The starting design was a nanobody (VHH) set against a largely helical patch of a Staphylococcus metalloregulator, possibly one domain of that protein.

Target sequence: MLTEEKEDYLKAILTHDGDRSFVSNKTLSQYLNIKPPSVSEMVSRLEKSGYVTTKPYKGVQLSEQGLTYTLDIIKKAPITRIIFN

Starting nanobody: QVQLVESGGGLVQAGGSLRLSCTASGRISSNYLMAWFRQAPGKEREFLATVSWNGSFTYYMDSVKGRFTISRDKGKNTVYLQMDSLKPEDTAVYYCTARDIGDGGGTYWGQGTQVTVSS

Folding the sequences together gives this model.
């Protein structure tokens, strides 16, 4: 299992069409509220681990492994229920 | 904080249709992923479909693909599940969820709405 931070990146990539197209690092930085150098570093780590591919000037896209992993974490239901009245 | 309220459940004959609604209150941003789950008596909760809050991404489990459609209404903070060609095995409590992607945070759940499909 990946860290929660890594999973957040994968989910963000997926929700910005990263299963079909490249998502810019600027989009991820703005969406996650994380500074660009930190985004670049994490994207590099995810690529080394096989979860994404990158393309200069285009950004990051989920690999087949990355898409499968991200869909699996989305399918899992948290046990804890929060009800606010 | 986010509160979710499901509605639109009820009793319907097999082959019929229902449209569930999930209205979100509180602070909602583009970093939420909305989903529908269901739980039949004595079974585990089952993921059905998801849509990003901005509407750009959808995904369906094979068991409901082609019969169920998830969508959202940007103007009403509402997510829908259109259920067509209903079968008795679709009988369950249906839950709407909102998962915060940007904070590594938890998942909000609604109280659920009962759907009963009679033969």
């Amino acid at each position: 299992m990946l860290t929660e931070e890594k999973e957040d990146y994968l989910k963000a990539i997926l929700t910005h069409d990263g299963d079909r197209s490249f998502v810019s690092n600027k989009t991820l930085s703005q969406y996650l509220n994380i500074k660009p150098p930190s985004v670049s570093e994490m994207v590099s780590r995810l690529e080394k681990s096989g979860y994404v591919t990158t393309k200069p000037y285009k950004g990051v896209q989920l690999s087949e492994q990355g898409l499968t992993y991200t869909l699996d974490i989305i399918k899992k239901a948290p046990i804890t229920r929060i009800i606010f009245n | 904080q986010v509160q979710l309220v499901e509605s639109g459940g009820g009793l319907v004959q097999a082959g019929g249709s229902l449209r569930l609604s999930c209205t979100a209150s509180g602070r909602i941003s583009s970093n939420y992923l909305m989903a529908w789950f269901r739980q039949a008596p004595g079974k585990e909760r089952e993921f059905l479909a998801t849509v990003s809050w901005n509407g750009s991404f959808t995904y369906y489990m094979d068991s409901v693909k082609g019969r169920f459609t998830i969508s959202r209404d940007k103007g009403k903070n509402t997510v829908y599940l259109q259920m067509d060609s209903l079968k008795p095995e679709d009988t369950a409590v249906y839950y709407c969820t909102a998962r915060d992607i940007g904070d590594g945070g938890g998942t909000y759940w609604g109280q659920g709405t009962q759907v009963t499909v009679s033969s």

Numbering ran sequentially along each chain, not by an antibody scheme. The binder's CDR1 touched target Tyr31 and Ile74, CDR2 lay over target Leu14, Thr15 and Leu71, and CDR3 reached target Lys11 and Pro78. Framework Phe37, Phe47 and Trp109 covered part of the target stretch from Ile74 to Arg81. All structures and binding outcomes here were computer predictions, not measurements. Each step was compared with the baseline, the best design up to that point.

Ile101Leu was predicted to destabilize the complex. Binder Ile101 had packed against target Lys11, Ala12, Thr15 and Tyr31, and with leucine no reliable pose emerged. The two are isomers, so side-chain shape probably mattered in this setting.

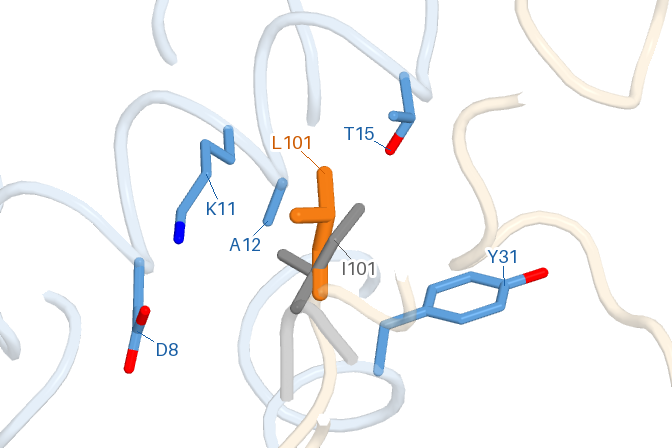
Ile101Leu near target Lys11, Thr15 and Tyr31, with the old side chain gray, the new one orange and target residues blue. In every panel, a dashed line is a polar contact in that particular model; the text follows the consensus of the predictions, so the two can differ.

Leu33Tyr+Phe57Met+Ile101Val brought a predicted loss. Three hydrophobic contacts were altered at once, including binder Leu33 on target Ile74 and binder Phe57 on target Leu14. The variant could not be placed with confidence, and no single culprit stood out.

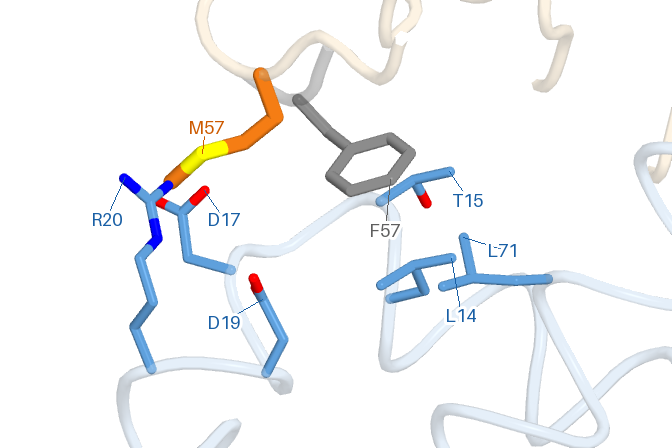
Phe57Met overlaid on the baseline pose, near target Leu14, Asp19 and Leu71.

With Tyr32Leu+Tyr59Thr+Gly104Gln, predicted affinity fell and the pose became uncertain. Only binder Tyr59 had made substantial contact, against target Leu71 and Lys75, and threonine may have been too short to replace its ring.

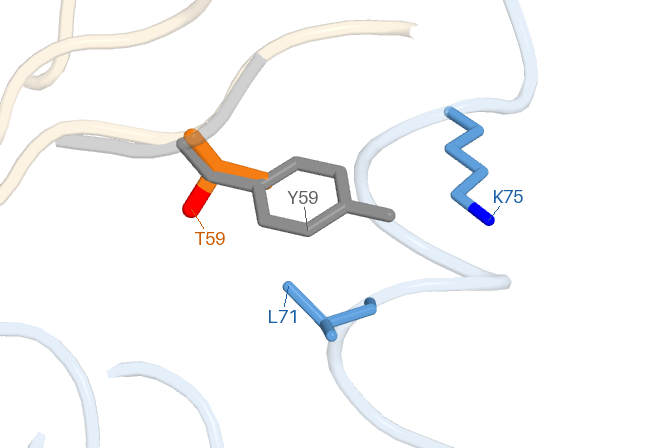
Tyr59Thr overlaid on the baseline pose, beside target Leu71 and Lys75.

Asn31Tyr+Thr107Phe was predicted to be harmful. Binder Asn31 had packed on target Tyr31 and hydrogen-bonded to it through the backbone, while binder Thr107 rested on target Pro78. Two new rings may have crowded these sites, though there was no dependable pose to check.

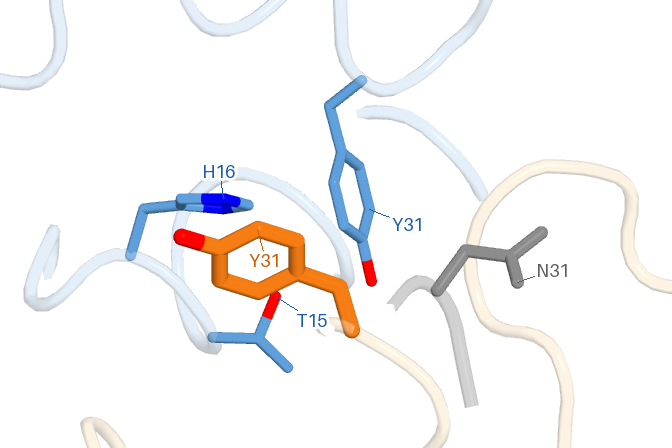
Asn31Tyr overlaid on the baseline pose, near target Thr15, His16 and Tyr31.

Leu33Gln+Phe57Lys+Ile101Phe lowered predicted affinity, leaving no clear binding mode. Polar side chains replaced the binder's contacts with target Ile74 and Leu14, plausibly a poor match for those greasy residues, and position 101 also gained bulk.

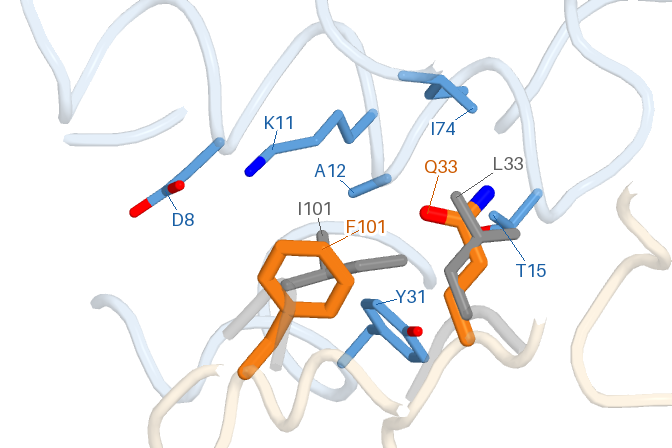
Ile101Phe and Leu33Gln overlaid on the baseline pose, near target Lys11, Thr15, Tyr31 and Ile74.

Asn54Arg+Ser56Gly was predicted to stabilize the complex and became the baseline. In CDR2, Asn54 had lacked a steady partner, whereas the longer arginine hydrogen-bonded to the backbone of target Thr15 and packed on target His16. Binder position 56 gave up a backbone hydrogen bond to target Arg20. The arginine's reach was a likely benefit, although neither substitution was tested alone.

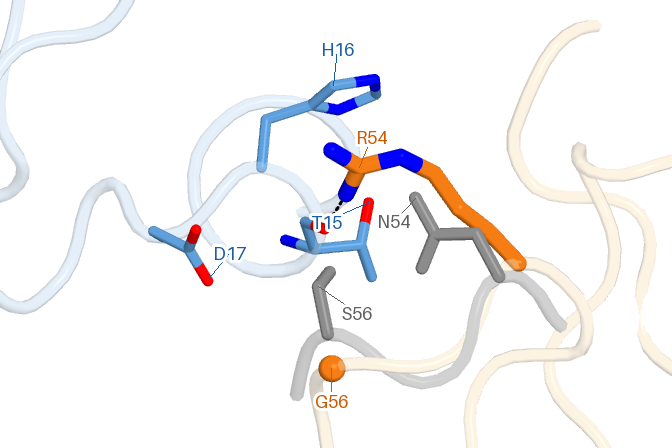
Asn54Arg and Ser56Gly beside target Thr15, His16 and Asp17.

Phe57Trp+Gly104Glu+Gly106His produced a large predicted loss, with no trustworthy pose. Binder Phe57 had been packed against target Leu14, Thr15 and Ile74, where tryptophan may have been too big. The two CDR3 glycines had only grazed the target, but replacing them could have reshaped the loop.

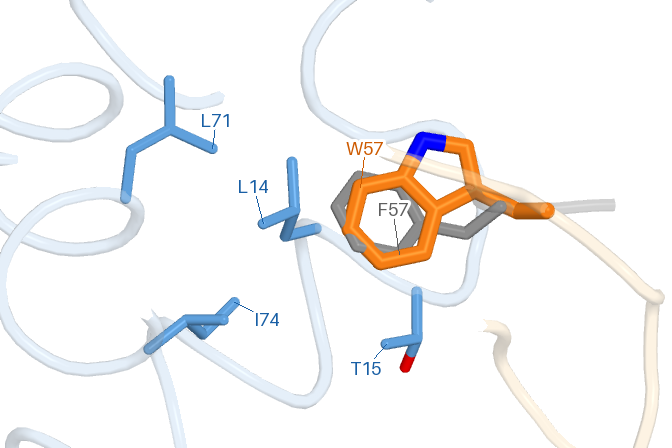
Phe57Trp overlaid on the baseline pose, near target Leu14, Thr15, Leu71 and Ile74.

Leu33Phe+Tyr59Phe+Gly102Leu gave a predicted gain and was carried forward. Binder Phe33 kept target Ile74 and traded Thr15 for Leu14, while binder Phe59 held the same contacts as tyrosine. In CDR3, Leu102 packed on target Asp8, Lys11 and Tyr31, where glycine had offered almost nothing. Binder Phe57 also picked up target Asp19 and Leu67, and binder Gly55 formed a backbone hydrogen bond to target Arg20. Broader packing apparently outweighed losses such as binder Arg54's bond to target Thr15.

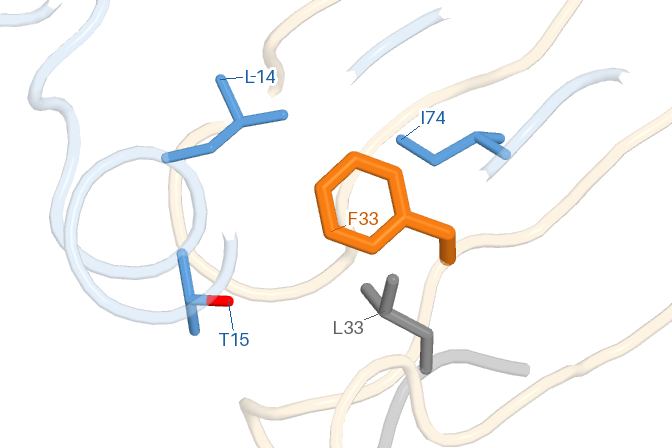
Leu33Phe beside target Leu14, Thr15 and Ile74.

Predicted affinity fell sharply with Phe57Trp+Gly105Thr+Tyr108Phe, and the pose was unresolved. Binder Phe57 had sat among target Leu14, Asp19, Leu67 and Leu71. A second loss involving tryptophan suggested limited room there, though the two CDR3 substitutions could also have contributed.

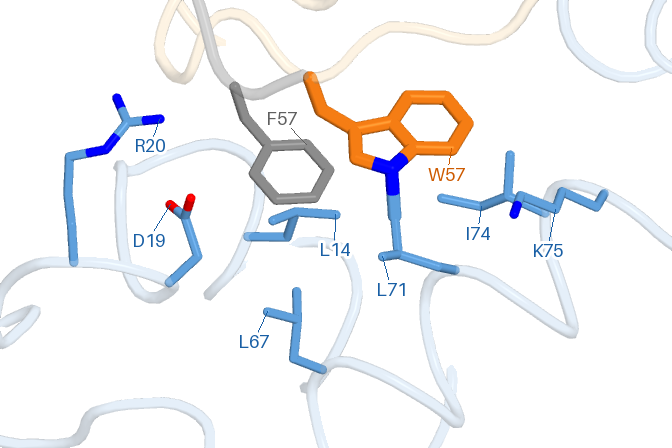
Phe57Trp among target Leu14, Asp19, Leu67 and Leu71.

Ile101Leu, tried on this baseline, was predicted to be helpful and was kept. Leucine preserved the packing on target Lys11 and Ile74 and added a backbone hydrogen bond to that lysine. Binder Asn31 and Phe33 gained contact with target Thr15, although binder Arg54 lost a salt bridge to target Asp17. The same substitution had been a predicted loss in the first step. Position 101 had since changed partners, so the preferred shape seemed to depend on its surroundings.

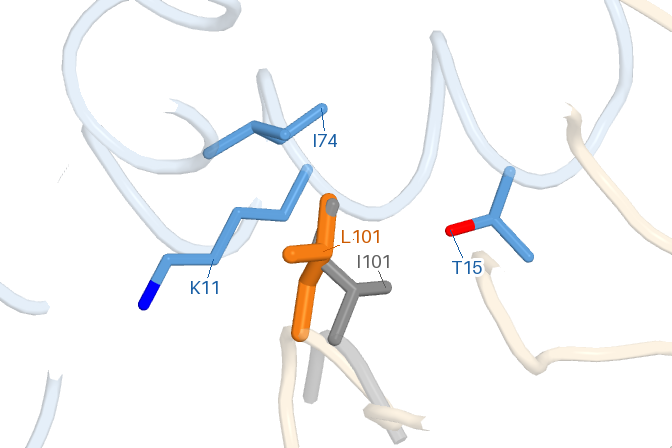
Ile101Leu beside target Lys11, Thr15 and Ile74.

Arg54Val+Phe57Tyr was predicted to destabilize the complex severely, and no convincing pose remained. Binder Arg54 had regained its bond to the backbone of target Thr15, which a valine side chain cannot make. Tyrosine also added a hydroxyl at a leucine-rich target site, so either change could have been costly.

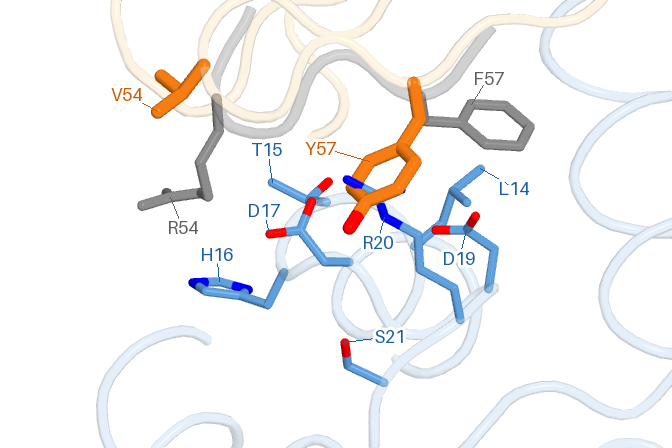
Phe57Tyr and Arg54Val overlaid on the baseline pose, near target Leu14, Thr15, His16 and Asp19.

A steep predicted loss followed Phe33Leu+Arg54Ser+Phe57Thr. All three binder side chains shrank, probably thinning the cover over target Leu14 through His16, and the model settled on no firm arrangement.

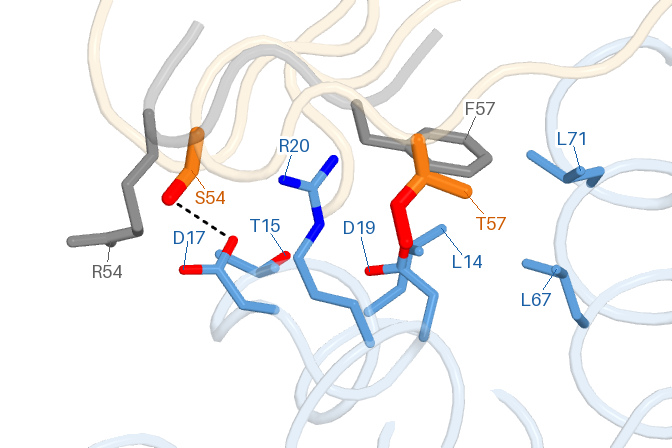
Phe57Thr and Arg54Ser near target Leu14, Thr15, Asp19 and Leu67.

Gly104Pro+Gly106Glu raised predicted affinity and became the baseline. Neither CDR3 position touched the target steadily before or after, so the contacts did not explain the result. Replacing two flexible glycines may have steadied the loop.

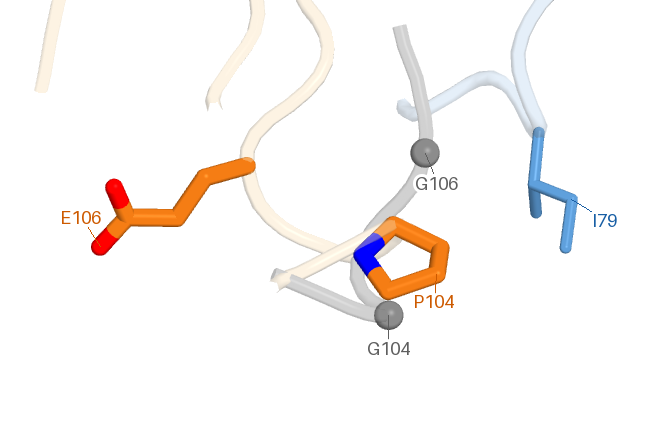
Gly104Pro and Gly106Glu, shown with target Ile79.

Phe33Asn+Arg54Ser+Gly105Tyr was predicted to be very harmful and left the pose in doubt. It removed the binder's ring from target Leu14, Thr15 and Ile74, along with the arginine that hydrogen-bonded to target Thr15 and His16. Small polar residues were probably poor substitutes for both.

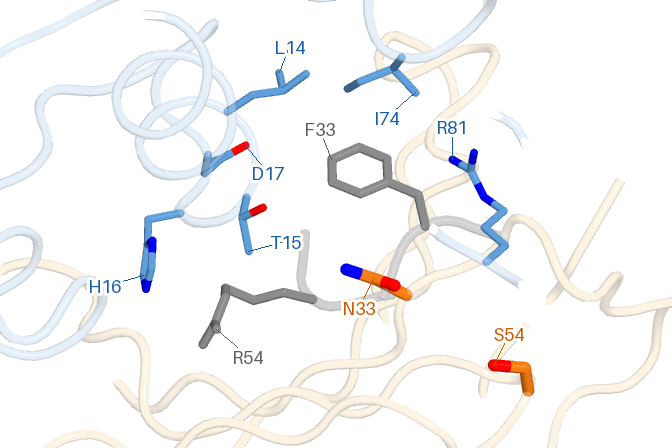
Phe33Asn and Arg54Ser near target Leu14, Thr15, His16 and Ile74.

Arg54Asn+Phe57Arg+Arg99Val caused a large predicted loss. The pose shifted, and binder Asn54 found no steady partner. Binder Arg57 formed a salt bridge with target Asp19, but lost the leucine packing and lay near the like-charged target Arg20. In CDR3, Val99 could not reproduce arginine's hydrogen bonds to the backbone of target Ile74 and Lys76. The new salt bridge evidently did not compensate.

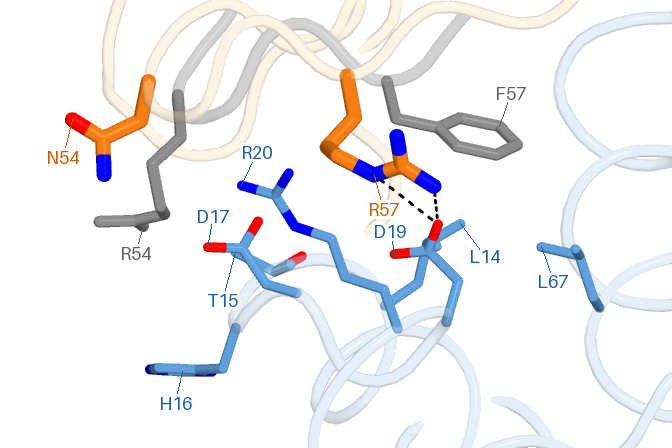
Phe57Arg and Arg54Asn near target Leu14, His16, Asp19 and Arg20.

Predicted affinity rose with Asn31Asp+Asp100Ile+Thr107Ser, which was carried forward. The hydrogen bond to target Tyr31 passed from binder Asp100 in CDR3 to binder Asp31 in CDR1, leaving Ile100 and Ser107 only brushing the target. Binder Phe37, Arg54 and Thr97 gained packing on target Lys76, Asp17 and Pro78, respectively. The nanobody may have seated more closely, but credit could not be divided among the three.

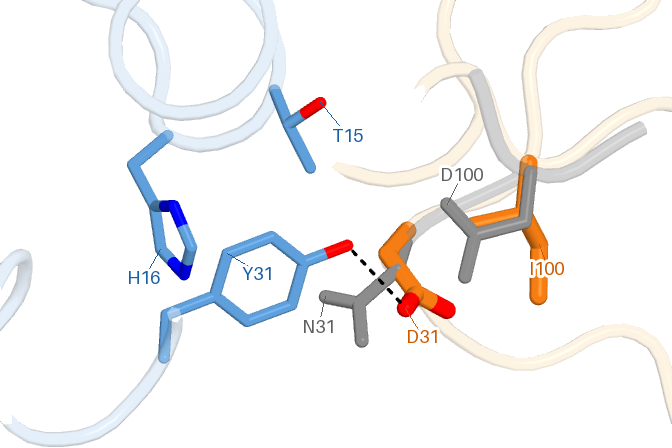
Asn31Asp and Asp100Ile near target Thr15, His16 and Tyr31.

Arg99Asp+Ser107Tyr was predicted to destabilize the complex. Binder Asp99 formed a salt bridge with target Lys11, and binder Tyr107 hydrogen-bonded to that lysine and packed on target Ala77, Pro78 and Arg81. However, the pose moved, and binder Arg99's bonds to the backbone of target Ile73, Ile74 and Lys76 disappeared. Those carbonyls, at the end of a helix, likely suited a positive hydrogen-bond donor better.

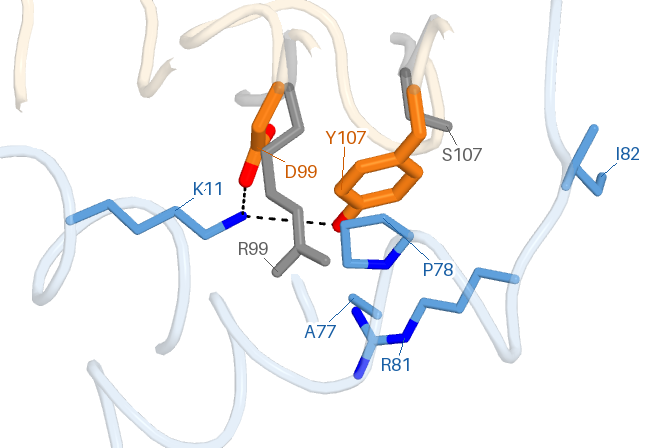
Ser107Tyr and Arg99Asp near target Lys11, Ala77, Pro78 and Arg81, with the old binder overlaid on the new pose.

Phe59Tyr+Leu102Phe+Ser107Asp led to a marked fall in predicted affinity. Binder Tyr59 kept its contacts, and binder Asp107 packed on target Pro78. Binder Phe102 still touched target Asp8 and Leu32 but lost Tyr31. The ring may have fitted less well than leucine, though such modest changes did not fully explain the drop.

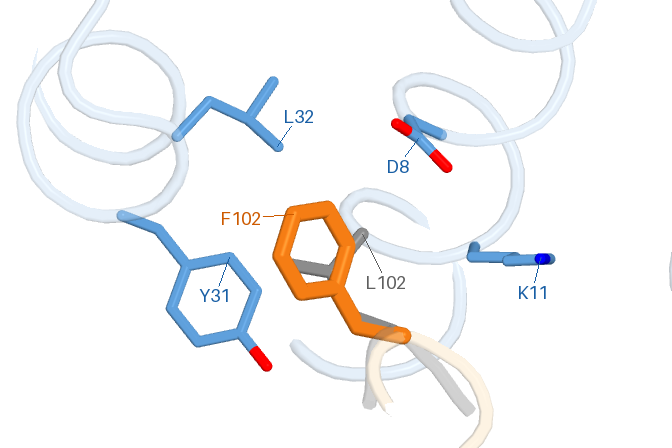
Leu102Phe near target Asp8, Lys11, Tyr31 and Leu32.

The best design overall was the baseline established by Asn31Asp+Asp100Ile+Thr107Ser. It had a confidently modelled interface and was predicted to bind far better than the start.

Final nanobody: QVQLVESGGGLVQAGGSLRLSCTASGRISSDYFMAWFRQAPGKEREFLATVSWRGGFTFYMDSVKGRFTISRDKGKNTVYLQMDSLKPEDTAVYYCTARILLDPGESYWGQGTQVTVSS

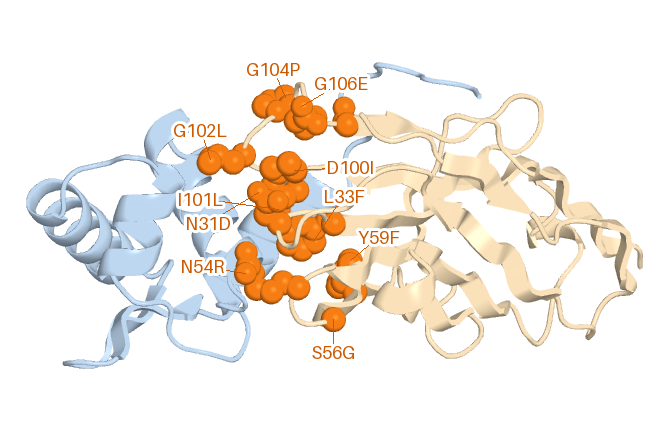
The final complex, with the target pale blue, the binder pale orange and side chains that differ from the start as orange spheres.

The predictions favored a hydrophobic center with hydrogen bonds around its edge, although most evidence came from combined substitutions. Phenylalanines at binder positions 33, 57 and 59 covered target Leu14, Leu67, Leu71 and Ile74, while framework Phe37, Phe47 and Trp109 extended the cover to target Pro78. Leucines at binder 101 and 102 suited the surface around target Lys11 and Tyr31, with Leu101 favored only after the surrounding interface had changed. At the edge, the predictions favored long hydrogen-bond donors, binder Arg54 for target Thr15 and His16 and binder Arg99 for the target backbone near Ile74, plus an acceptor, binder Asp31, for target Tyr31. They disfavored every combination that replaced binder Phe57, removed either arginine, put a polar residue at binder 33 or put a ring at binder 107, even when a new salt bridge appeared.